# Substitutions at the interface of a minibinder with outer membrane protein H.8

The starting design was a 93-residue minibinder that laid helices 3 and 4 against a loop-rich face of its target, the plastocyanin-like domain of outer membrane protein H.8 from Neisseria meningitidis serogroup B. All structures and effects on binding were computed rather than measured.

Target sequence: GNCAATVESNDNMQFNTKDIQVSKACKEFTITLKHTGTQPKASMGHNLVIAKAEDMDGVFKDGVGAADTDYVKPDDARVVAHTKLIGGGEEASLTLDPAKLADGEYKFACTFPGHGALMNGKVTLVD

Starting design: DEEFFRLWFELAEMVKKRASKSELIKHLEKLKAVAKDEDVAGFAQHFIWFLQIPKESEEMWEDVELTAEALYALAMMKRRRRLARRLGLKPPQ

The two are predicted to dock like this:
């Protein structure tokens, strides 16, 4: 199957999707985040962070003081993978092992403080 | 920095009391104006834009609280870096 996906984000605090489908046939899956806006990283930064649905609130909370590590707590064991924080016109990628998604319900979100309620969706492991 | 942090503590009390969005925005304009670091001012502007989204919920207030904490953490990190440079020390990571 297809082992890559592209997700867009913008200056209106939106991702262009609510679901990322990850094929379990892939040894490695790559998600590329693009920021189609023009605003700087400091004021409208976006990342894409993957964790279990039940863990995401803790990931947000522990990331608020972590500006130097893309608003993700260093070595957060709950985070399967994340991109760097990017500003308008930039892009960044993450890679993950689809097998890491098999033990629960996973979500993706932007952990830039204040973005999480609008910028999230589910990560669906598919055949 | 001292004026910024005094204003931040006032903001924190306003958030705890769930002050109106217009009151919070007025206060954030003050924080933006006295910020010594361009990234801190940019983050304050982000907070203003976030508050202008027409959304009222418990999830919104959780994000407001997190955003206020993030503003503080960013400002403190930048202050520590400026202080380290002024003293001839390597900046903290």

On binder helix 3, D39 met target A42, F43 covered target F112 and P113, and H46 hydrogen-bonded to the target P113 backbone. Binder W49 lay against target Q39 and S43, while binder F50 and I53 shared target M13. Helix 4 ran from target G114, past V64, to D68, which formed a salt bridge with binder R81. Each candidate was made from, and compared with, the best design so far, called the working design.

## The core around target F112 to H115

The G42->K/A70->T mutant looked like a large step backward in prediction. Binder G42 had grazed target A42 and S43, and binder A70 had rested on target P113. The candidate could not be placed reliably, perhaps because larger side chains crowded these close approaches.

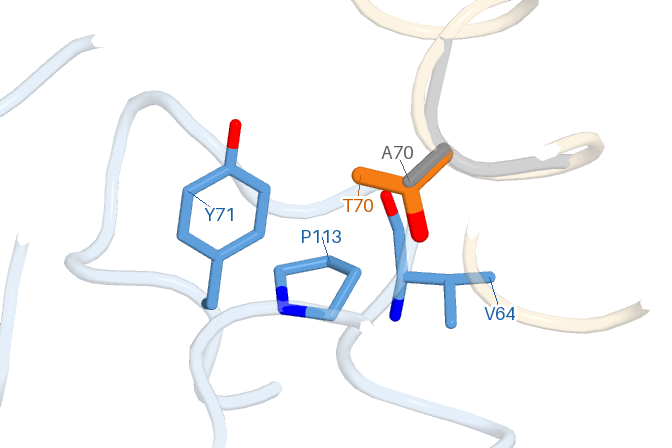
A70->T laid onto the earlier pose near target V64, Y71 and P113, with the old side chain gray, the new orange and target residues blue. These views use one predicted model apiece and draw its polar contacts as dashes; a bond that most other predictions lack is treated as absent in the text.

The L31->M/H46->M/T67->I variant was predicted to bind far better and became the working design. Binder M46 kept contact with target S43 and F112, and binder I67 packed against target G114, although both positions gave up hydrogen bonds to the target backbone. Nonpolar side chains, which shed water more easily, may suit this patch. Position 31 stayed outside the interface, and no substitution's share was isolated.

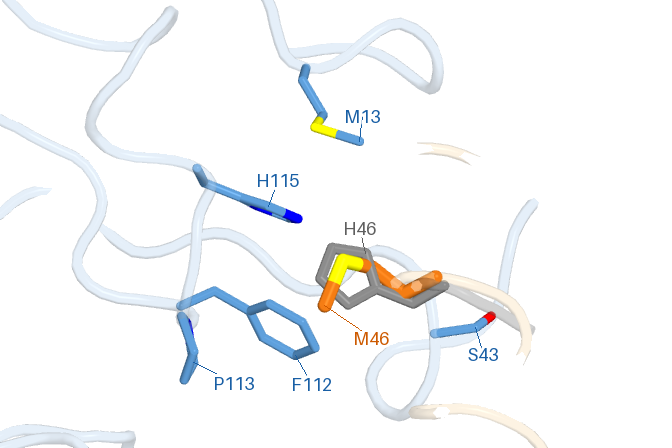
H46->M with target M13, S43, F112, P113 and H115.

Adding M46->S/W49->K/M77->K was expected to weaken binding greatly. Packing gave way to hydrogen bonds from binder S46 to target H115 and from binder K49 to the target D11 backbone. Binder K77 displaced R81 as the salt-bridge partner of target D68, and binder F50 left target M13. The polar bonds apparently could not repay the lost packing.

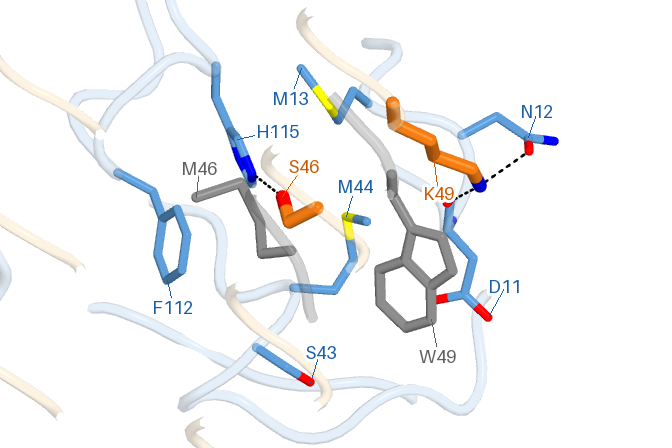
M46->S/W49->K with target D11, S43, F112 and H115.

For F43->L/F50->A/L66->M, computed binding was far worse, with no dependable pose. The two phenylalanines had covered target F112, P113, M13 and G114, and binder L66 had met target K61 and V64. Removing both rings plausibly left the core underfilled.

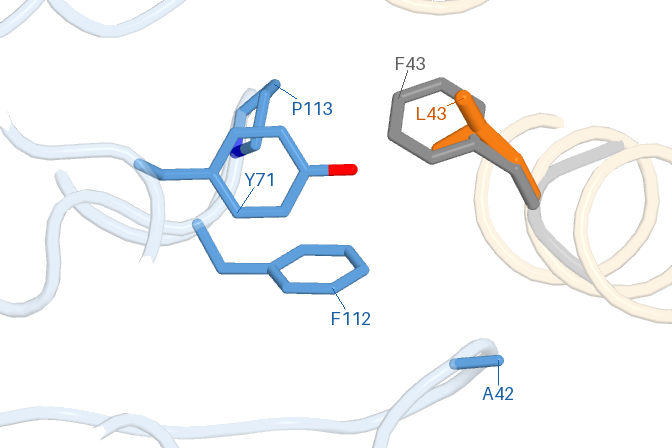
F43->L laid onto the earlier pose near target A42, Y71, F112 and P113.

## The binder loop, the core and the target D68 edge

The P54->M/K55->P mutant looked like an improvement in the model and was carried forward. Binder P54 had made no consistent contact, whereas methionine reached target A117 and L118, probably extending the hydrophobic interface. Position 55 lost only a faint touch on target A117, and binder I67 gained target P113.

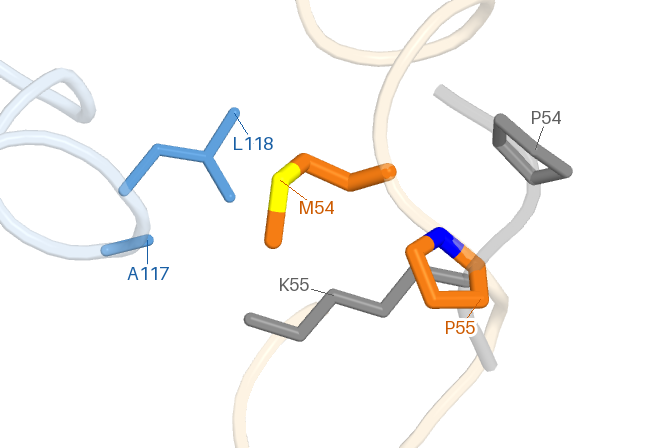
P54->M/K55->P near target A117 and L118, with the old binder laid onto the new pose.

The A73->N/M77->L/R79->Q variant was predicted to bind about as well as the working design and was not kept. Binder N73 and E69 gained packing with target G65 and V64, respectively, perhaps offsetting the retreat of binder L77 from target D68. Position 79 remained uninvolved.

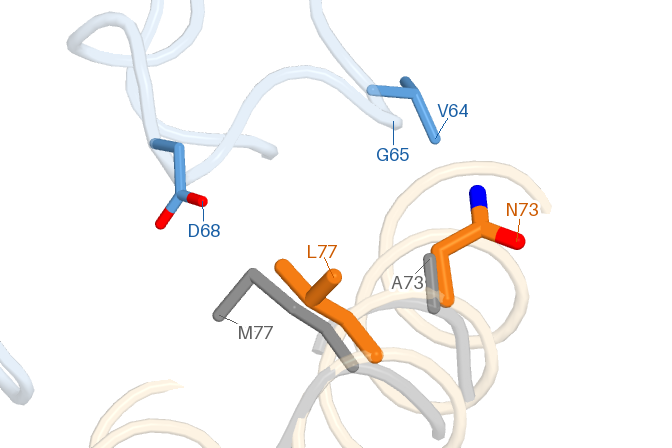
A73->N/M77->L with target V64, G65 and D68.

Introducing M46->I/F50->H/I67->F was expected to make binding much weaker, and no convincing complex emerged. The original residues had covered target M13, S43 and the stretch from F112 to H115. Branching at 46, polarity at 50 or bulk at 67 could each have spoiled that fit.

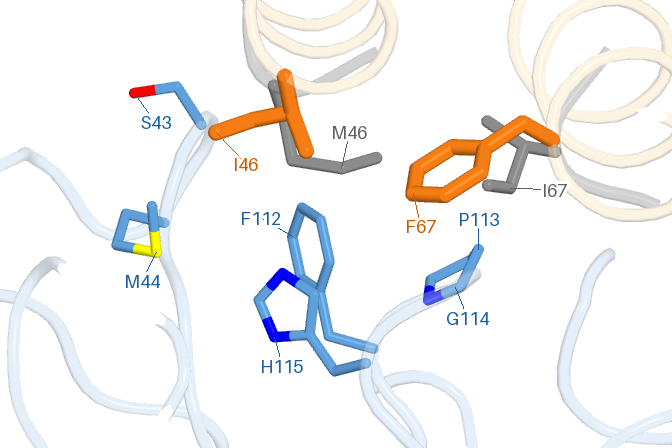
M46->I/I67->F with target S43, F112, P113 and G114.

Modelled binding of M54->Y/M77->F was judged far worse. Binder Y54 still reached target A117 and L118, but binder F77 only skimmed target D68, and the salt bridge from binder R81 disappeared. A rigid ring may fit poorly beside that carboxylate, though tyrosine could also have contributed.

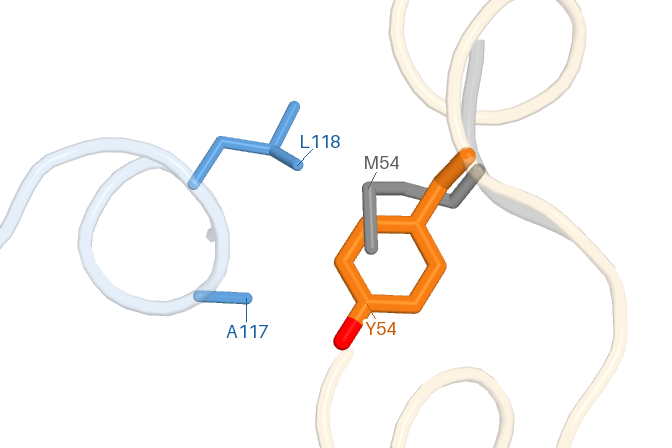
M54->Y with target A117 and L118.

## The contact faces of binder helices 3 and 4

The G42->A/A70->V/L74->M mutant was a large predicted setback. Binder A42 packed against target A42 and S43, but binder V70 lost target P113, and position 74 remained marginal. Binder I53 gained contacts while D39, M54 and L66 lost some, suggesting that added bulk shifted the helices.

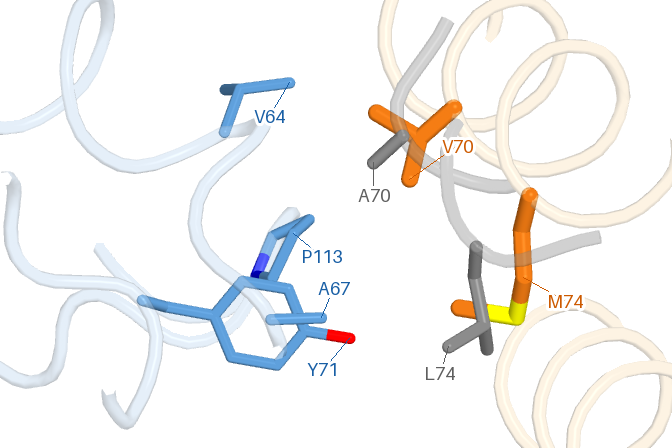
A70->V/L74->M with target V64, A67, Y71 and P113.

The F43->R/I53->L variant was modelled as a far poorer binder with no settled pose. Binder I53 had only brushed the target, so the likelier cause was a charge at 43, where phenylalanine had covered the nonpolar target F112 and P113.

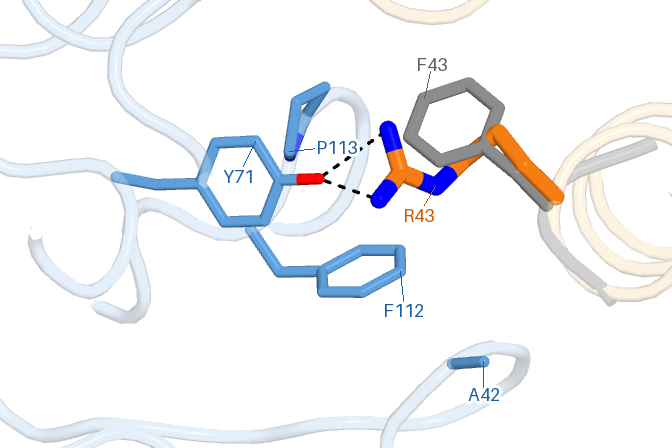
F43->R with target A42, Y71, F112 and P113.

Adding W49->K/M77->K was expected to weaken binding. Binder W49 had spread across target Q39, S43 and M44, whereas lysine hydrogen-bonded to target D11 and N12 and leaned on M13. Binder K77 again took target D68 from binder R81. The loss was milder than when M46->S accompanied this pair, hinting that M46 mattered, although the working design had since changed.

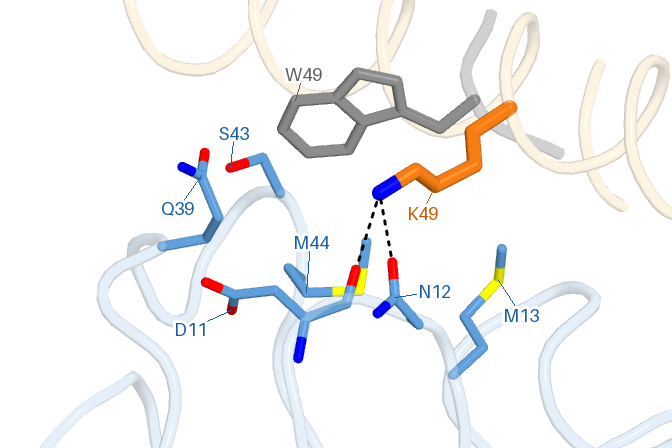
W49->K with target D11, N12, M13, Q39, S43 and M44.

Computed binding of F43->N/A70->V was far worse, and its placement was uncertain. Both original residues had touched target P113. A small polar amide probably replaced the ring poorly, and valine may have been too bulky at 70.

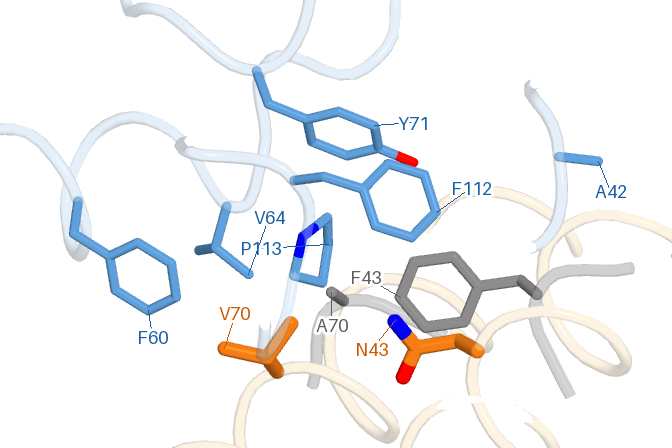
F43->N/A70->V with target V64, Y71, F112 and P113.

The F43->L/L66->I/R81->K mutant looked like a wash in prediction and was set aside. Binder L43 kept target F112 and formed a main-chain hydrogen bond with target A42, while binder K81 preserved the salt bridge. Binder I66 loosened from the target, and D39, M54 and A70 also lost contacts. Tolerance of leucine here suggested that F50->A or L66->M drove the earlier loss involving F43->L.

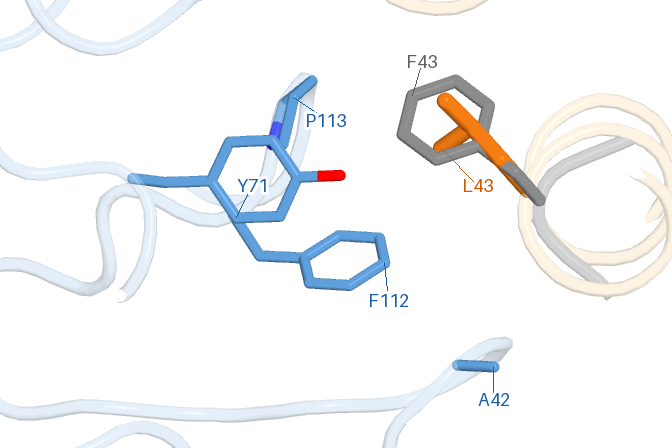
F43->L with target A42, Y71, F112 and P113.

## Binder helix 4 and its neighbors

The D63->A/A68->V variant was predicted to be a better binder and became the working design. Binder position 63 only grazed target A117 before and after, newly brushing target G114, and position 68 made no lasting contact. Binder M46, F50 and I53 gained target M13, L118 and N12, respectively, while binder I67 lost target P113. Removing a charge beside nonpolar surface may have helped, but the direct contacts did not explain the gain.

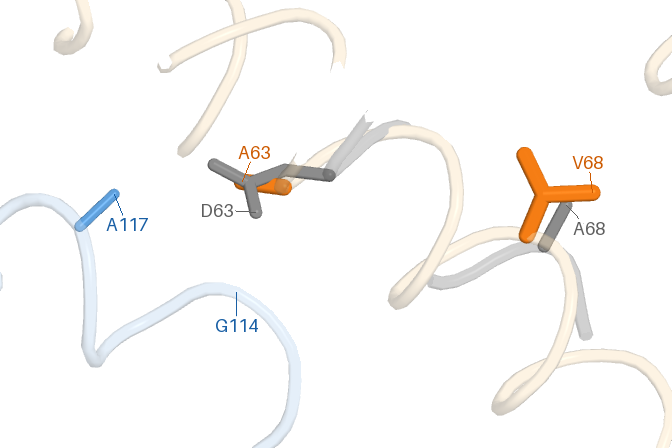
D63->A/A68->V with target G114 and A117.

Introducing I53->R/L66->A/A73->V was expected to loosen binding. Binder R53 added a hydrogen bond to target N12, but binder A66 gave up leucine's packing against target K61 and V64, and binder V73 sat clear of the target. Binder F43, F50 and A70 also lost contacts, which apparently outweighed gains elsewhere.

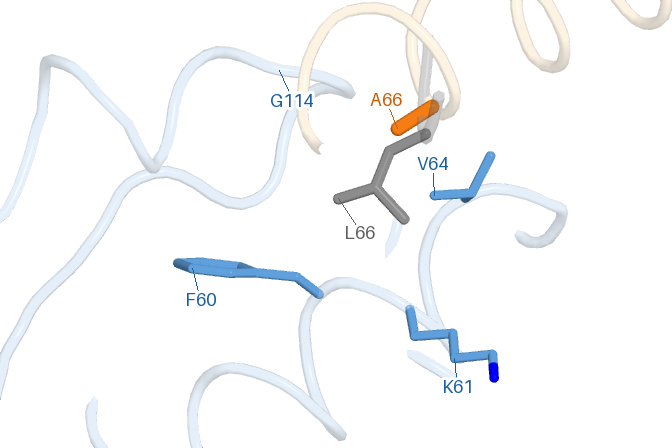
L66->A with target F60, K61, V64 and G114.

Modelled binding of E59->K/M77->K/K90->P was judged roughly equivalent, so the working design stood. Binder K59 still met target A117, and position 90 stayed out of contact. Binder K77 added a salt bridge to target D68 without displacing binder R81. This tolerance pointed toward W49->K as the costlier part of the earlier lysine pair.

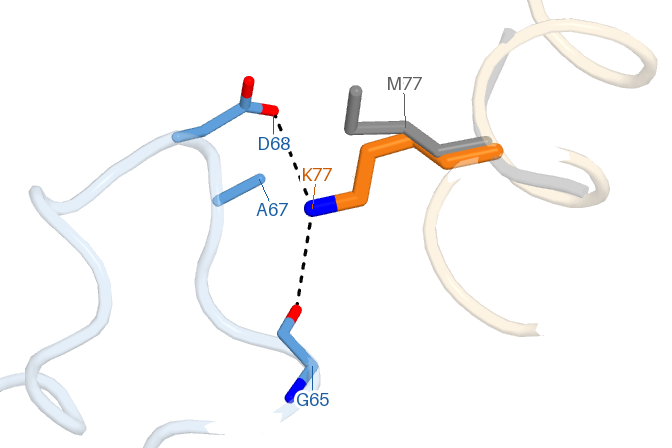
M77->K with target G65, A67 and D68.

The F43->R/L66->F/A70->E mutant looked like a major step backward computationally and had no reliable pose. It put charges where nonpolar side chains had met target V64, F112 and P113, and enlarged the residue facing target K61. Burying those charges was probably costly.

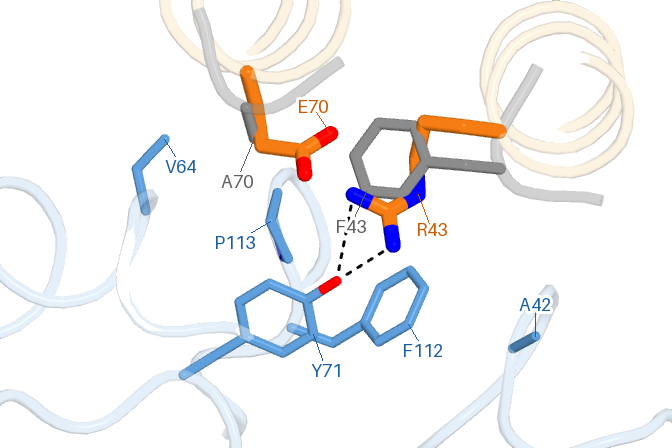
F43->R/A70->E with target V64, Y71, F112 and P113.

The M46->L/A63->H variant was predicted to bind far worse. Binder L46 kept target F112 but exchanged target M13 and S43 for H115, while binder H63 pressed against target F60, G116 and A117. Binder W49 and F50 lost contacts as well. Either leucine's shorter reach or histidine's bulk may have unseated helix 3.

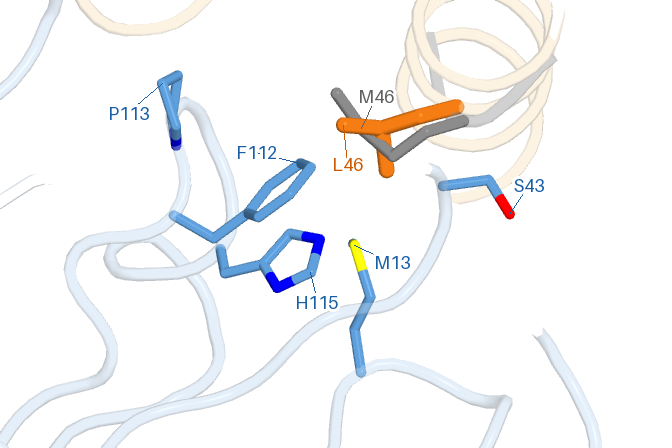
M46->L with target M13, S43, F112, P113 and H115.

## The whole interface

The best design carried L31->M/H46->M/P54->M/K55->P/D63->A/T67->I/A68->V. It was predicted to bind far better than the starting design, with a confidently modelled interface.

Final design: DEEFFRLWFELAEMVKKRASKSELIKHLEKMKAVAKDEDVAGFAQMFIWFLQIMPESEEMWEAVELIVEALYALAMMKRRRRLARRLGLKPPQ

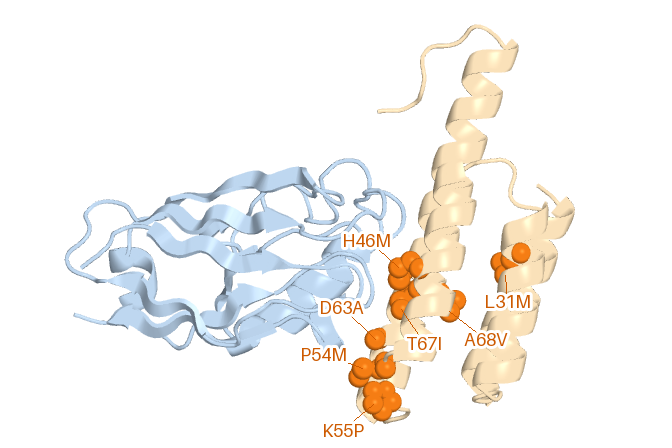
The final complex, with the target pale blue, the binder pale orange and side chains that differ from the start as orange spheres.

The predictions favored a largely nonpolar surface over target M13, F112, P113 and G114. On the binder, this meant phenylalanine or possibly leucine at 43, flexible methionine at 46, aromatic rings at 49 and 50, and isoleucine at 67. Binder M54 extended the surface to target A117 and L118, and a sizeable aliphatic residue at 66 faced target V64. At the edge, target D68 paired with arginine or lysine at binder 81 and accepted methionine, leucine or lysine at 77.

The predictions also favored small residues at binder 42, 63 and 70. They disfavored polar or charged residues at 43, loss of the rings at 49 and 50, and aromatics at 54 and 77 together. These preferences were inferred from grouped substitutions, but new hydrogen bonds repeatedly failed to make up for lost hydrophobic packing.